The binder covers a largely helical face of a 2Fe-2S ferredoxin from Pseudomonadota. Two helical stretches and their neighbouring loops make up this surface, where lysines and arginines mix with acidic and a few hydrophobic side chains. All structures and outcomes here are computed predictions that no experiment has checked.

Target sequence: MSDGEPFYRTHVFCCINRRADGHPRGCCAAKGTVKLRAHLKERVKMLGIEKVRVNASQCLDRCELGPTMVIYPEGTWYTYRTKEDLDEILERHILKGERVERLLLHPDQEEPDEARINGAEIRAAE

Starting antibody Fv: VH: QVQLVQSGAEVKKPGASVKVSCKASGYTFTDHDINWVRQAPGQGLEWMGEINPGSGIKYYDEKFQGRVTMTRDTSISTAYMELSRLRSDDTAVYYCARDYYDDDDNDEYWGQGTTVTVSS VL: DIQMTQSPSFLSASVGDRVTITCRASQSIYGFLAWYQQKPEKAPKRLIYKASTLDSGVPSRFSGSGSGTEFTLTISSLQPEDFATYYCQQPYTQYYTFGQGTKLEIK

A model of the two together, with the target as the first chain:
């Protein structure tokens, strides 16, 4: 029936991959993801949240959508820009199991939607 | 060795603008935010804003919104802070500072400061 | 906007004293608090970050504690070089703020 409880209930993988400046795909590290991941990791640690791990990852193969993360077990992909975006992901997705729709990446998406990322109106649309 | 070297002292008249530079060396410029902090004579520290050199994204304290512009030139690893419509109470030392990296971070680093005097 | 309020604004103490400086945030900043020391005509120097983590090269007589809205810097045995102005700072939000400062003077 059950294989037992996994070591972690939630894995967040934040891309911190670095490429040469001017690389046609860009990279997440050049967009500040090292500092941003560190913020999220420290928030999780400070809250004492059990069985959640905020991982640094190499390229997640969605560089054009960066900064990117993926959260398992759900397989939910987000882009983000700010510490406040990460706080929202923490408080809504990680703590409450809700989606942060304005930051959500669609499977067929090829480019970020900056208006949606920054727009409060996305939260109000249900 | 991480260094932040700022441009020299400036004397300005009210209504003018000043642009202070901050040249970074010893690390990958796009990996860390640059903060700008000022201190008027005999006063405390006042955060002005920050810029992410990789993305160019900026955050300004409300007090300076509309008068401050923070930019960078990644080809020469240099950040800039420009303050317009100067008043005598903008007389201060202006610092740039590099934020720390993450929980394995390097020490925080500050420029030497740039004195801006605004007088008629 | 998070306001940071230090107490006291001025402190007079003797070499060898234990001193305590308090910083209050207007809302929770969790453990995202830094302490700075500044001597006249010099750039500030960070002593402590993440409320309690000592910077490299900072003497062990300095310590920090607190979380949420209340934070404390302690100097366990004051030395002549510790007479300076001390600032707390929150780097939790995208809009950093400093406390107003505490000037520590020799008695």
């Amino acid at each position: 029936m059950s294989d037992g409880e996994p070591f972690y209930r939630t894995h967040v993988f934040c891309c911190i991959n670095r490429r040469a400046d001017g690389h046609p795909r860009g990279c997440c590290a050049a967009k500040g993801t090292v500092k941003l991941r560190a913020h999220l990791k420290e928030r999780v640690k400070m809250l004492g949240i059990e069985k959640v791990r905020v991982n640094a990852s190499q390229c997640l193969d969605r560089c054009e959508l960066g900064p990117t993360m993926v959260i398992y077990p759900e397989g939910t992909w987000y882009t983000y820009r700010t510490k406040e975006d990460l706080d929202e992901i923490l408080e809504r997705h990680i703590l409450k199991g809700e989606r942060v729709e304005r930051l959500l990446l669609h499977p067929d998406q090829e480019e970020p939607d900056e208006a949606r990322i920054n727009g409060a109106e996305i939260r109000a649309a249900e | 060795q991480v260094q932040l070297v700022q441009s020299g002292a400036e004397v300005k008249k009210p209504g003018a603008s000043v642009k202070v530079s901050c040249k970074a060396s010893g690390y990958t410029f796009t990996d860390h935010d640059i903060n700008w902090v000022r201190q008027a004579p005999g006063q405390g520290l006042e955060w002005m804003g920050e810029i992410n050199p990789g993305s160019g994204i900026k955050y300004y304290d409300e007090k300076f919104q509309g008068r401050v512009t923070m930019t960078r030139d990644t080809s020469i690893s240099t950040a800039y802070m420009e303050l317009s419509r100067l008043r005598s109470d903008d007389t201060a030392v202006y610092y740039c500072a590099r934020d720390y990296y993450d929980d394995d971070d390097n020490d925080e680093y500050w420029g030497q400061g740039t004195t801006v005097t605004v007088s008629s | 906007d998070i306001q940071m309020t230090q107490s006291p604004s001025f402190l007079s103490a003797s070499v060898g004293d234990r001193v305590t400086i308090t910083c209050r945030a207007s809302q929770s900043i969790y453990g995202f608090l830094a302490w700075y020391q500044q001597k006249p005509e010099k750039a500030p120097k960070r002593l402590i970050y993440k409320a309690s983590t000592l910077d490299s090269g900072v003497p062990s007589r300095f310590s920090g504690s607190g979380s949420g809205t209340e934070f404390t810097l302690t100097i366990s045995s004051l030395q002549p070089e510790d007479f300076a102005t001390y600032y707390c700072q929150q780097p939790y939000t995208q809009y950093y703020t400093f406390g107003q400062g505490t000037k520590l003077e020799i008695k």

Numbering is sequential along each chain. Binder residues are marked VH or VL, and unmarked residues belong to the target. Each step mutates the baseline, the best design so far.

The first step is VH p.Gly54Leu + VH p.Tyr101Asn. The CDR-H2 glycine grazes Ala30, and the CDR-H3 tyrosine rests against Val34. Relative to the baseline, the pair is predicted to bind about the same and is not kept. The leucine settles against Arg18, Ala29 and Ala30, while the asparagine hardly reaches Val34, so a gain in packing may offset a loss.

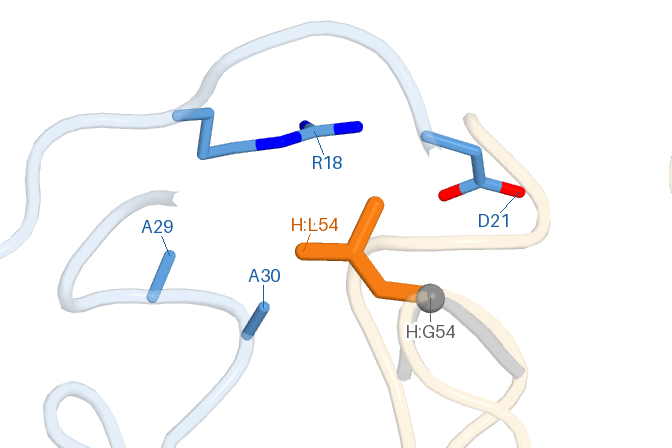
VH p.Gly54Leu near Arg18, Asp21, Ala29 and Ala30, with the old side chain gray, the new one orange and target residues blue. In every panel, a dashed line is a polar contact in that particular model; some don't hold up in repeat predictions, and the text doesn't count them.

VH p.Asp33Pro replaces a CDR-H1 aspartate that forms a salt bridge with Lys35. This variant is predicted to underperform the baseline by a wide margin and is dropped. It has no reliable pose to inspect. Proline removes the charge and constrains the backbone, and either could be responsible.

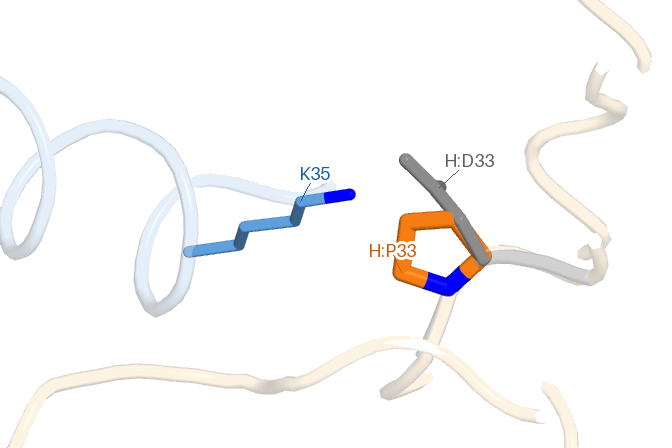
VH p.Asp33Pro beside Lys35, overlaid on the baseline pose.

VH p.Asp99Ser changes a CDR-H3 aspartate that lies against Lys35 and also pairs with its charge. According to the prediction, the variant binds much like the baseline, which stays. The serine makes no lasting contact, and VL Lys50 gains packing against Met46. This bridge seems dispensable here, perhaps because VH Asp33 and VH Glu50 still engage Lys35.

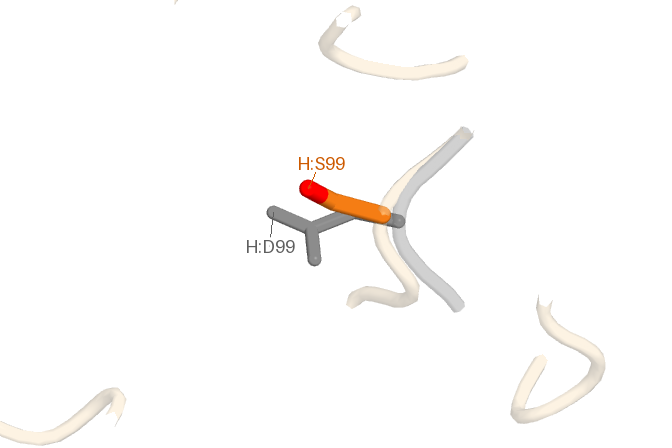
VH p.Asp99Ser, with no target residue near enough to draw.

VH p.Asp33Ile returns to the CDR-H1 partner of Lys35. Against the baseline, it is predicted to make a far poorer binder and is discarded. No dependable pose emerges. Isoleucine lacks proline's backbone constraint, so the missing carboxylate becomes the likelier cause in both cases.

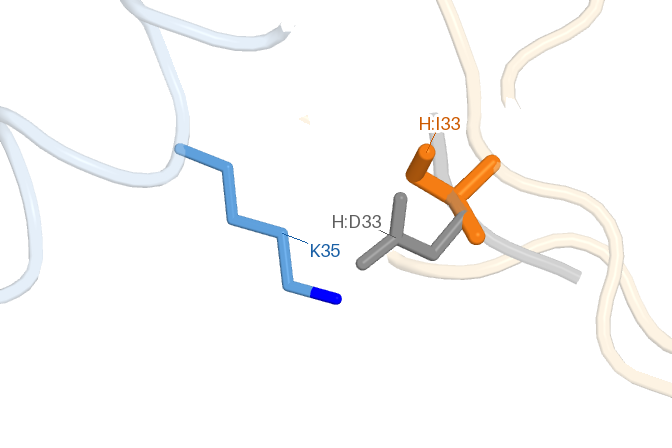
VH p.Asp33Ile next to Lys35.

VH p.Asp33Leu + VH p.Tyr101Pro + VL p.Tyr30Phe alters that same aspartate, the tyrosine on Val34, and a CDR-L1 tyrosine that leans on Arg43 and hydrogen-bonds to it. The combination is expected to bind far worse than the baseline and is set aside. Its placement is uncertain. Losing the aspartate could suffice, which leaves the other two mutations unjudged.

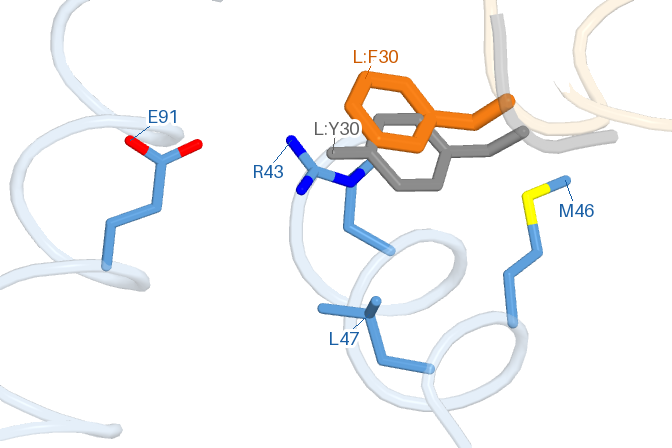
VL p.Tyr30Phe among Arg43, Met46, Leu47 and Glu91.

VH p.Glu50Arg reverses the charge of the CDR-H2 partner of Lys35. In modelled binding it falls far short of the baseline and is not kept. No pose can be trusted, but a long, positive side chain plausibly repels and crowds the lysine that the glutamate attracts.

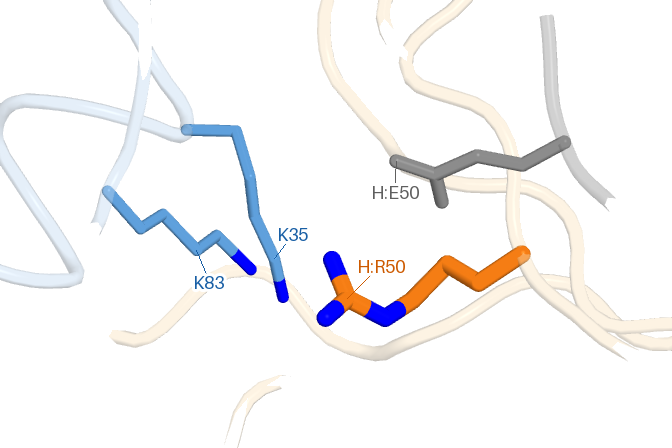
VH p.Glu50Arg with Lys35 and Lys83.

Next comes VH p.Glu108Asp + VL p.Gln94Asn. The CDR-H3 glutamate has no consistent target contact, while the CDR-L3 glutamine lies against Lys83 and Glu84. According to the prediction, this variant binds better, and it becomes the baseline. The aspartate stays off the target and the asparagine only brushes Lys83. VL Tyr92 gains a backbone hydrogen bond to Lys83, and VL Lys50 meets Met46 while nearing the like-charged Lys45. Shorter side chains may let the loops settle differently, but the contacts give no clear explanation, and neither mutation is tested alone.

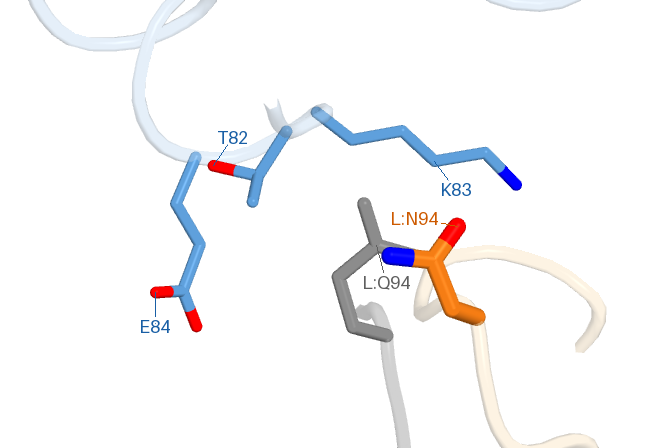
VL p.Gln94Asn alongside Thr82, Lys83 and Glu84.

VH p.Tyr100Trp + VH p.Tyr101Asn changes adjacent CDR-H3 tyrosines. In this baseline the first has no stable contact and the second skims Ala38. The pair is predicted to leave a poorer binder, so the baseline stands. The pose moves, with the tryptophan just reaching Lys35 and the asparagine against Val34 and Lys35. VL Tyr92 trades its bond to Lys83 for one to Arg43. The rearrangement may cost more than the new contacts return.

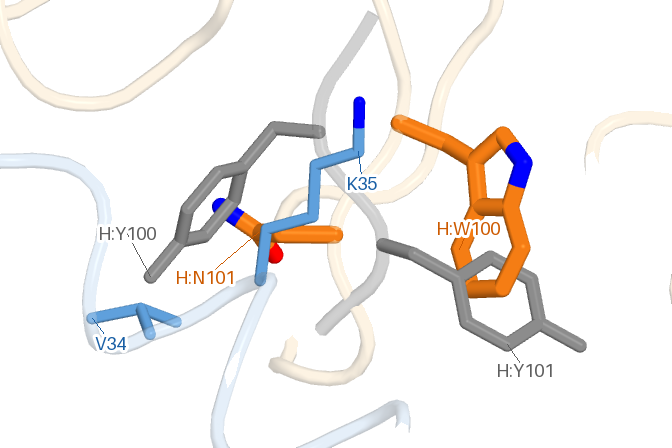
VH p.Tyr100Trp + VH p.Tyr101Asn near Val34 and Lys35.

VH p.Thr30Val + VL p.Tyr95Phe removes hydroxyls from a CDR-H1 threonine now grazing Arg18 and a CDR-L3 tyrosine with no regular target partner. Relative to the baseline, predicted binding is about the same, and neither is carried forward. The valine sits more closely against Arg18 and the phenylalanine stays unengaged, suggesting that neither hydroxyl matters much.

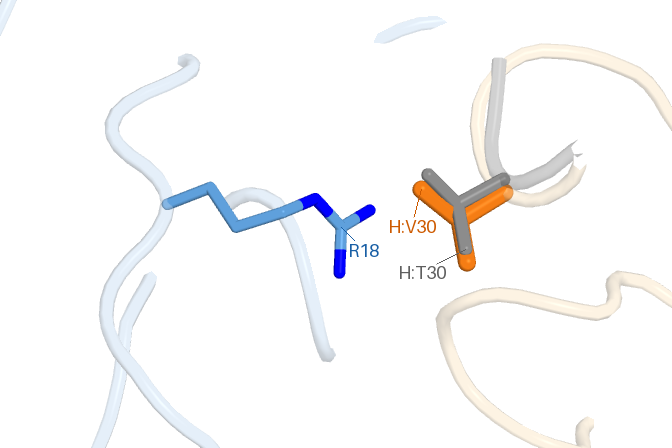
VH p.Thr30Val beside Arg18.

VH p.Gly54Glu + VL p.Tyr30Asp + VL p.Gly31Asp introduces three acids. The glycines lightly contact Arg18 and Met46, respectively, while the tyrosine rests on Arg43 and hydrogen-bonds to Glu91. This variant is predicted to underperform the baseline badly and is dropped. With no credible pose, the cause stays open. Acids in CDR-L1 may suit neither hydrophobic Met46 nor negative Glu91, and replacing glycines may strain the loops.

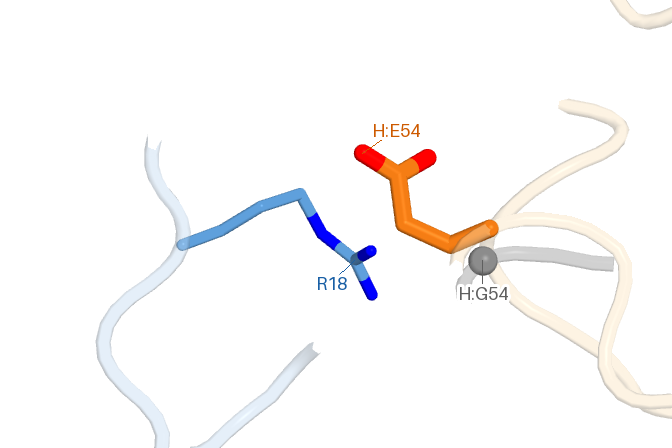
VH p.Gly54Glu near Arg18, overlaid on the baseline pose.

VH p.Ser55Glu replaces a CDR-H2 serine lying against Ala30 and Lys31. The prediction has this variant binding better, and it becomes the baseline. The glutamate keeps that packing and adds a salt bridge to Lys31 and a main-chain hydrogen bond with Ala30. Reaching the lysine probably helps, though other contacts change too: VH Tyr59 bonds to the backbone of Arg81, VL Tyr30 meets Leu47, and VL Lys50 leaves Met46.

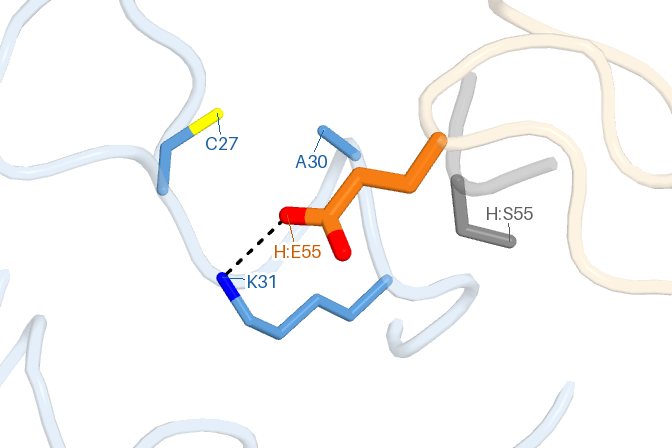
VH p.Ser55Glu with Cys27, Ala30 and Lys31.

VH p.Glu55Trp + VL p.Phe32Tyr changes that new partner of Lys31 and a CDR-L1 phenylalanine nestled among His39, Glu42, Arg43 and Met46. Against the baseline, it is predicted to give a far poorer binder and is discarded. In a shifted pose, the tryptophan contacts Lys31, Pro67 and Arg81, the tyrosine retains only Met46, and VH Glu50 loses Lys35. Lost charge pairing and a less well seated ring could each contribute.

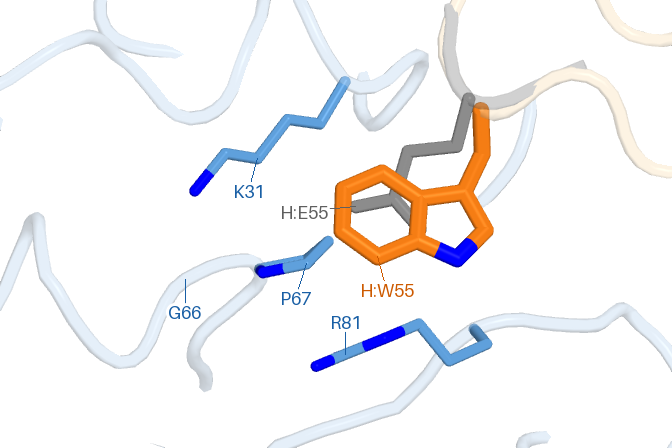
VH p.Glu55Trp among Lys31, Gly66, Pro67 and Arg81.

VH p.Glu50Leu + VL p.Tyr30Ile + VL p.Tyr96Val replaces, in order, a salt-bridge partner of Lys35, a tyrosine touching Leu47 and bonded to Arg43, and a CDR-L3 tyrosine hydrogen-bonded to Lys35. The variant is expected to bind far worse than the baseline and is not kept. The leucine and valine make no persistent contact, and the isoleucine keeps only packing against Arg43. Stripping polar partners from Lys35 is a plausible cause, consistent with VH p.Glu50Arg.

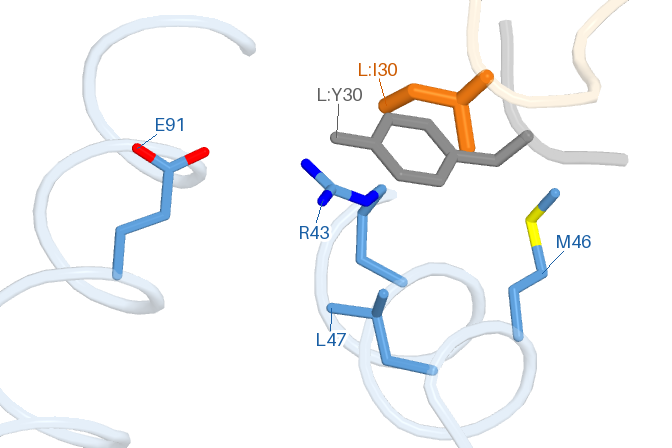
VL p.Tyr30Ile with Arg43, Met46, Leu47 and Glu91.

VH p.Thr28Trp + VH p.Thr30Val + VL p.Asn94Tyr changes CDR-H1 and CDR-L3. The first threonine has no settled contact, and the second makes a backbone hydrogen bond to Arg18. The asparagine now touches Thr82 and Lys83, bonding to the latter's backbone. This variant is predicted to outperform the baseline and replaces it. The tryptophan lies against Arg18, the valine meets Ala30, and the tyrosine spans Lys83, Glu84 and Asp87, hydrogen-bonding to Asp87. The pose shifts, and VH Asp33 and VH Glu50 move their salt bridges from Lys35 to Lys83. Broad aromatic contacts may explain the gain, but no single mutation can be credited.

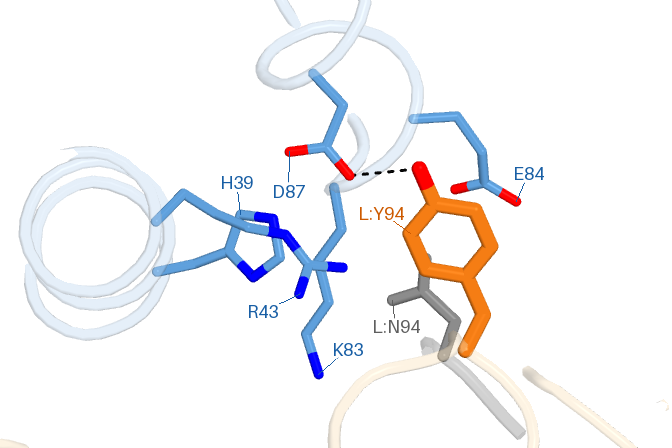
VL p.Asn94Tyr among His39, Arg43, Lys83, Glu84 and Asp87.

This is the best design overall, predicted to bind far better than the start, with a confidently modelled interface. Relative to the start it carries VH p.Thr28Trp + VH p.Thr30Val + VH p.Ser55Glu + VH p.Glu108Asp + VL p.Gln94Tyr.

Final sequence: VH: QVQLVQSGAEVKKPGASVKVSCKASGYWFVDHDINWVRQAPGQGLEWMGEINPGEGIKYYDEKFQGRVTMTRDTSISTAYMELSRLRSDDTAVYYCARDYYDDDDNDDYWGQGTTVTVSS VL: DIQMTQSPSFLSASVGDRVTITCRASQSIYGFLAWYQQKPEKAPKRLIYKASTLDSGVPSRFSGSGSGTEFTLTISSLQPEDFATYYCQQPYTYYYTFGQGTKLEIK

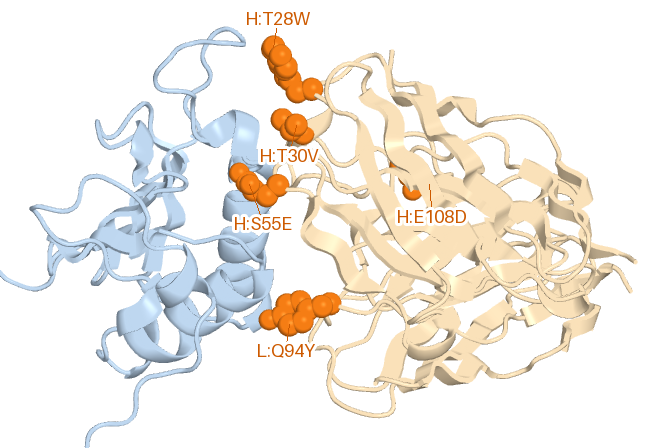
The final complex, with the target pale blue, the binder pale orange and side chains that differ from the start as orange spheres.

The predictions favor, above all, acids placed opposite this target's lysines. VH Asp33 and VH Glu50 pair with Lys35 or Lys83 depending on the pose, and every variant lacking either fares far worse. Glutamate at VH 55, next to Lys31, is the only gain traced to a single mutation. VH Asp99 appears dispensable at the start, but it supplies the only salt bridge to Lys35 in the final pose, so that tolerance may not carry over.

Around these acids, the favored design places aromatic rings: VH Trp28 on Arg18, VH Tyr101 on Val34 and Ala38, VL Tyr30 on Leu47, VL Phe32 across Glu42, Arg43 and Met46, and VL Tyr92 on Arg43. VL Tyr94 adds a ring whose hydroxyl can reach Asp87. Support for these comes from modelled contacts and combined mutations, so it is less direct.

The predictions argue against hydrophobic replacements at VH 33 and a positive charge at VH 50. More tentatively, they discourage leucine at VH 50, bulk at VH 55 combined with a change to VL Phe32, replacing both CDR-H3 tyrosines at VH 100 and 101, and adding acids to CDR-L1, where the target presents Met46 and Leu47.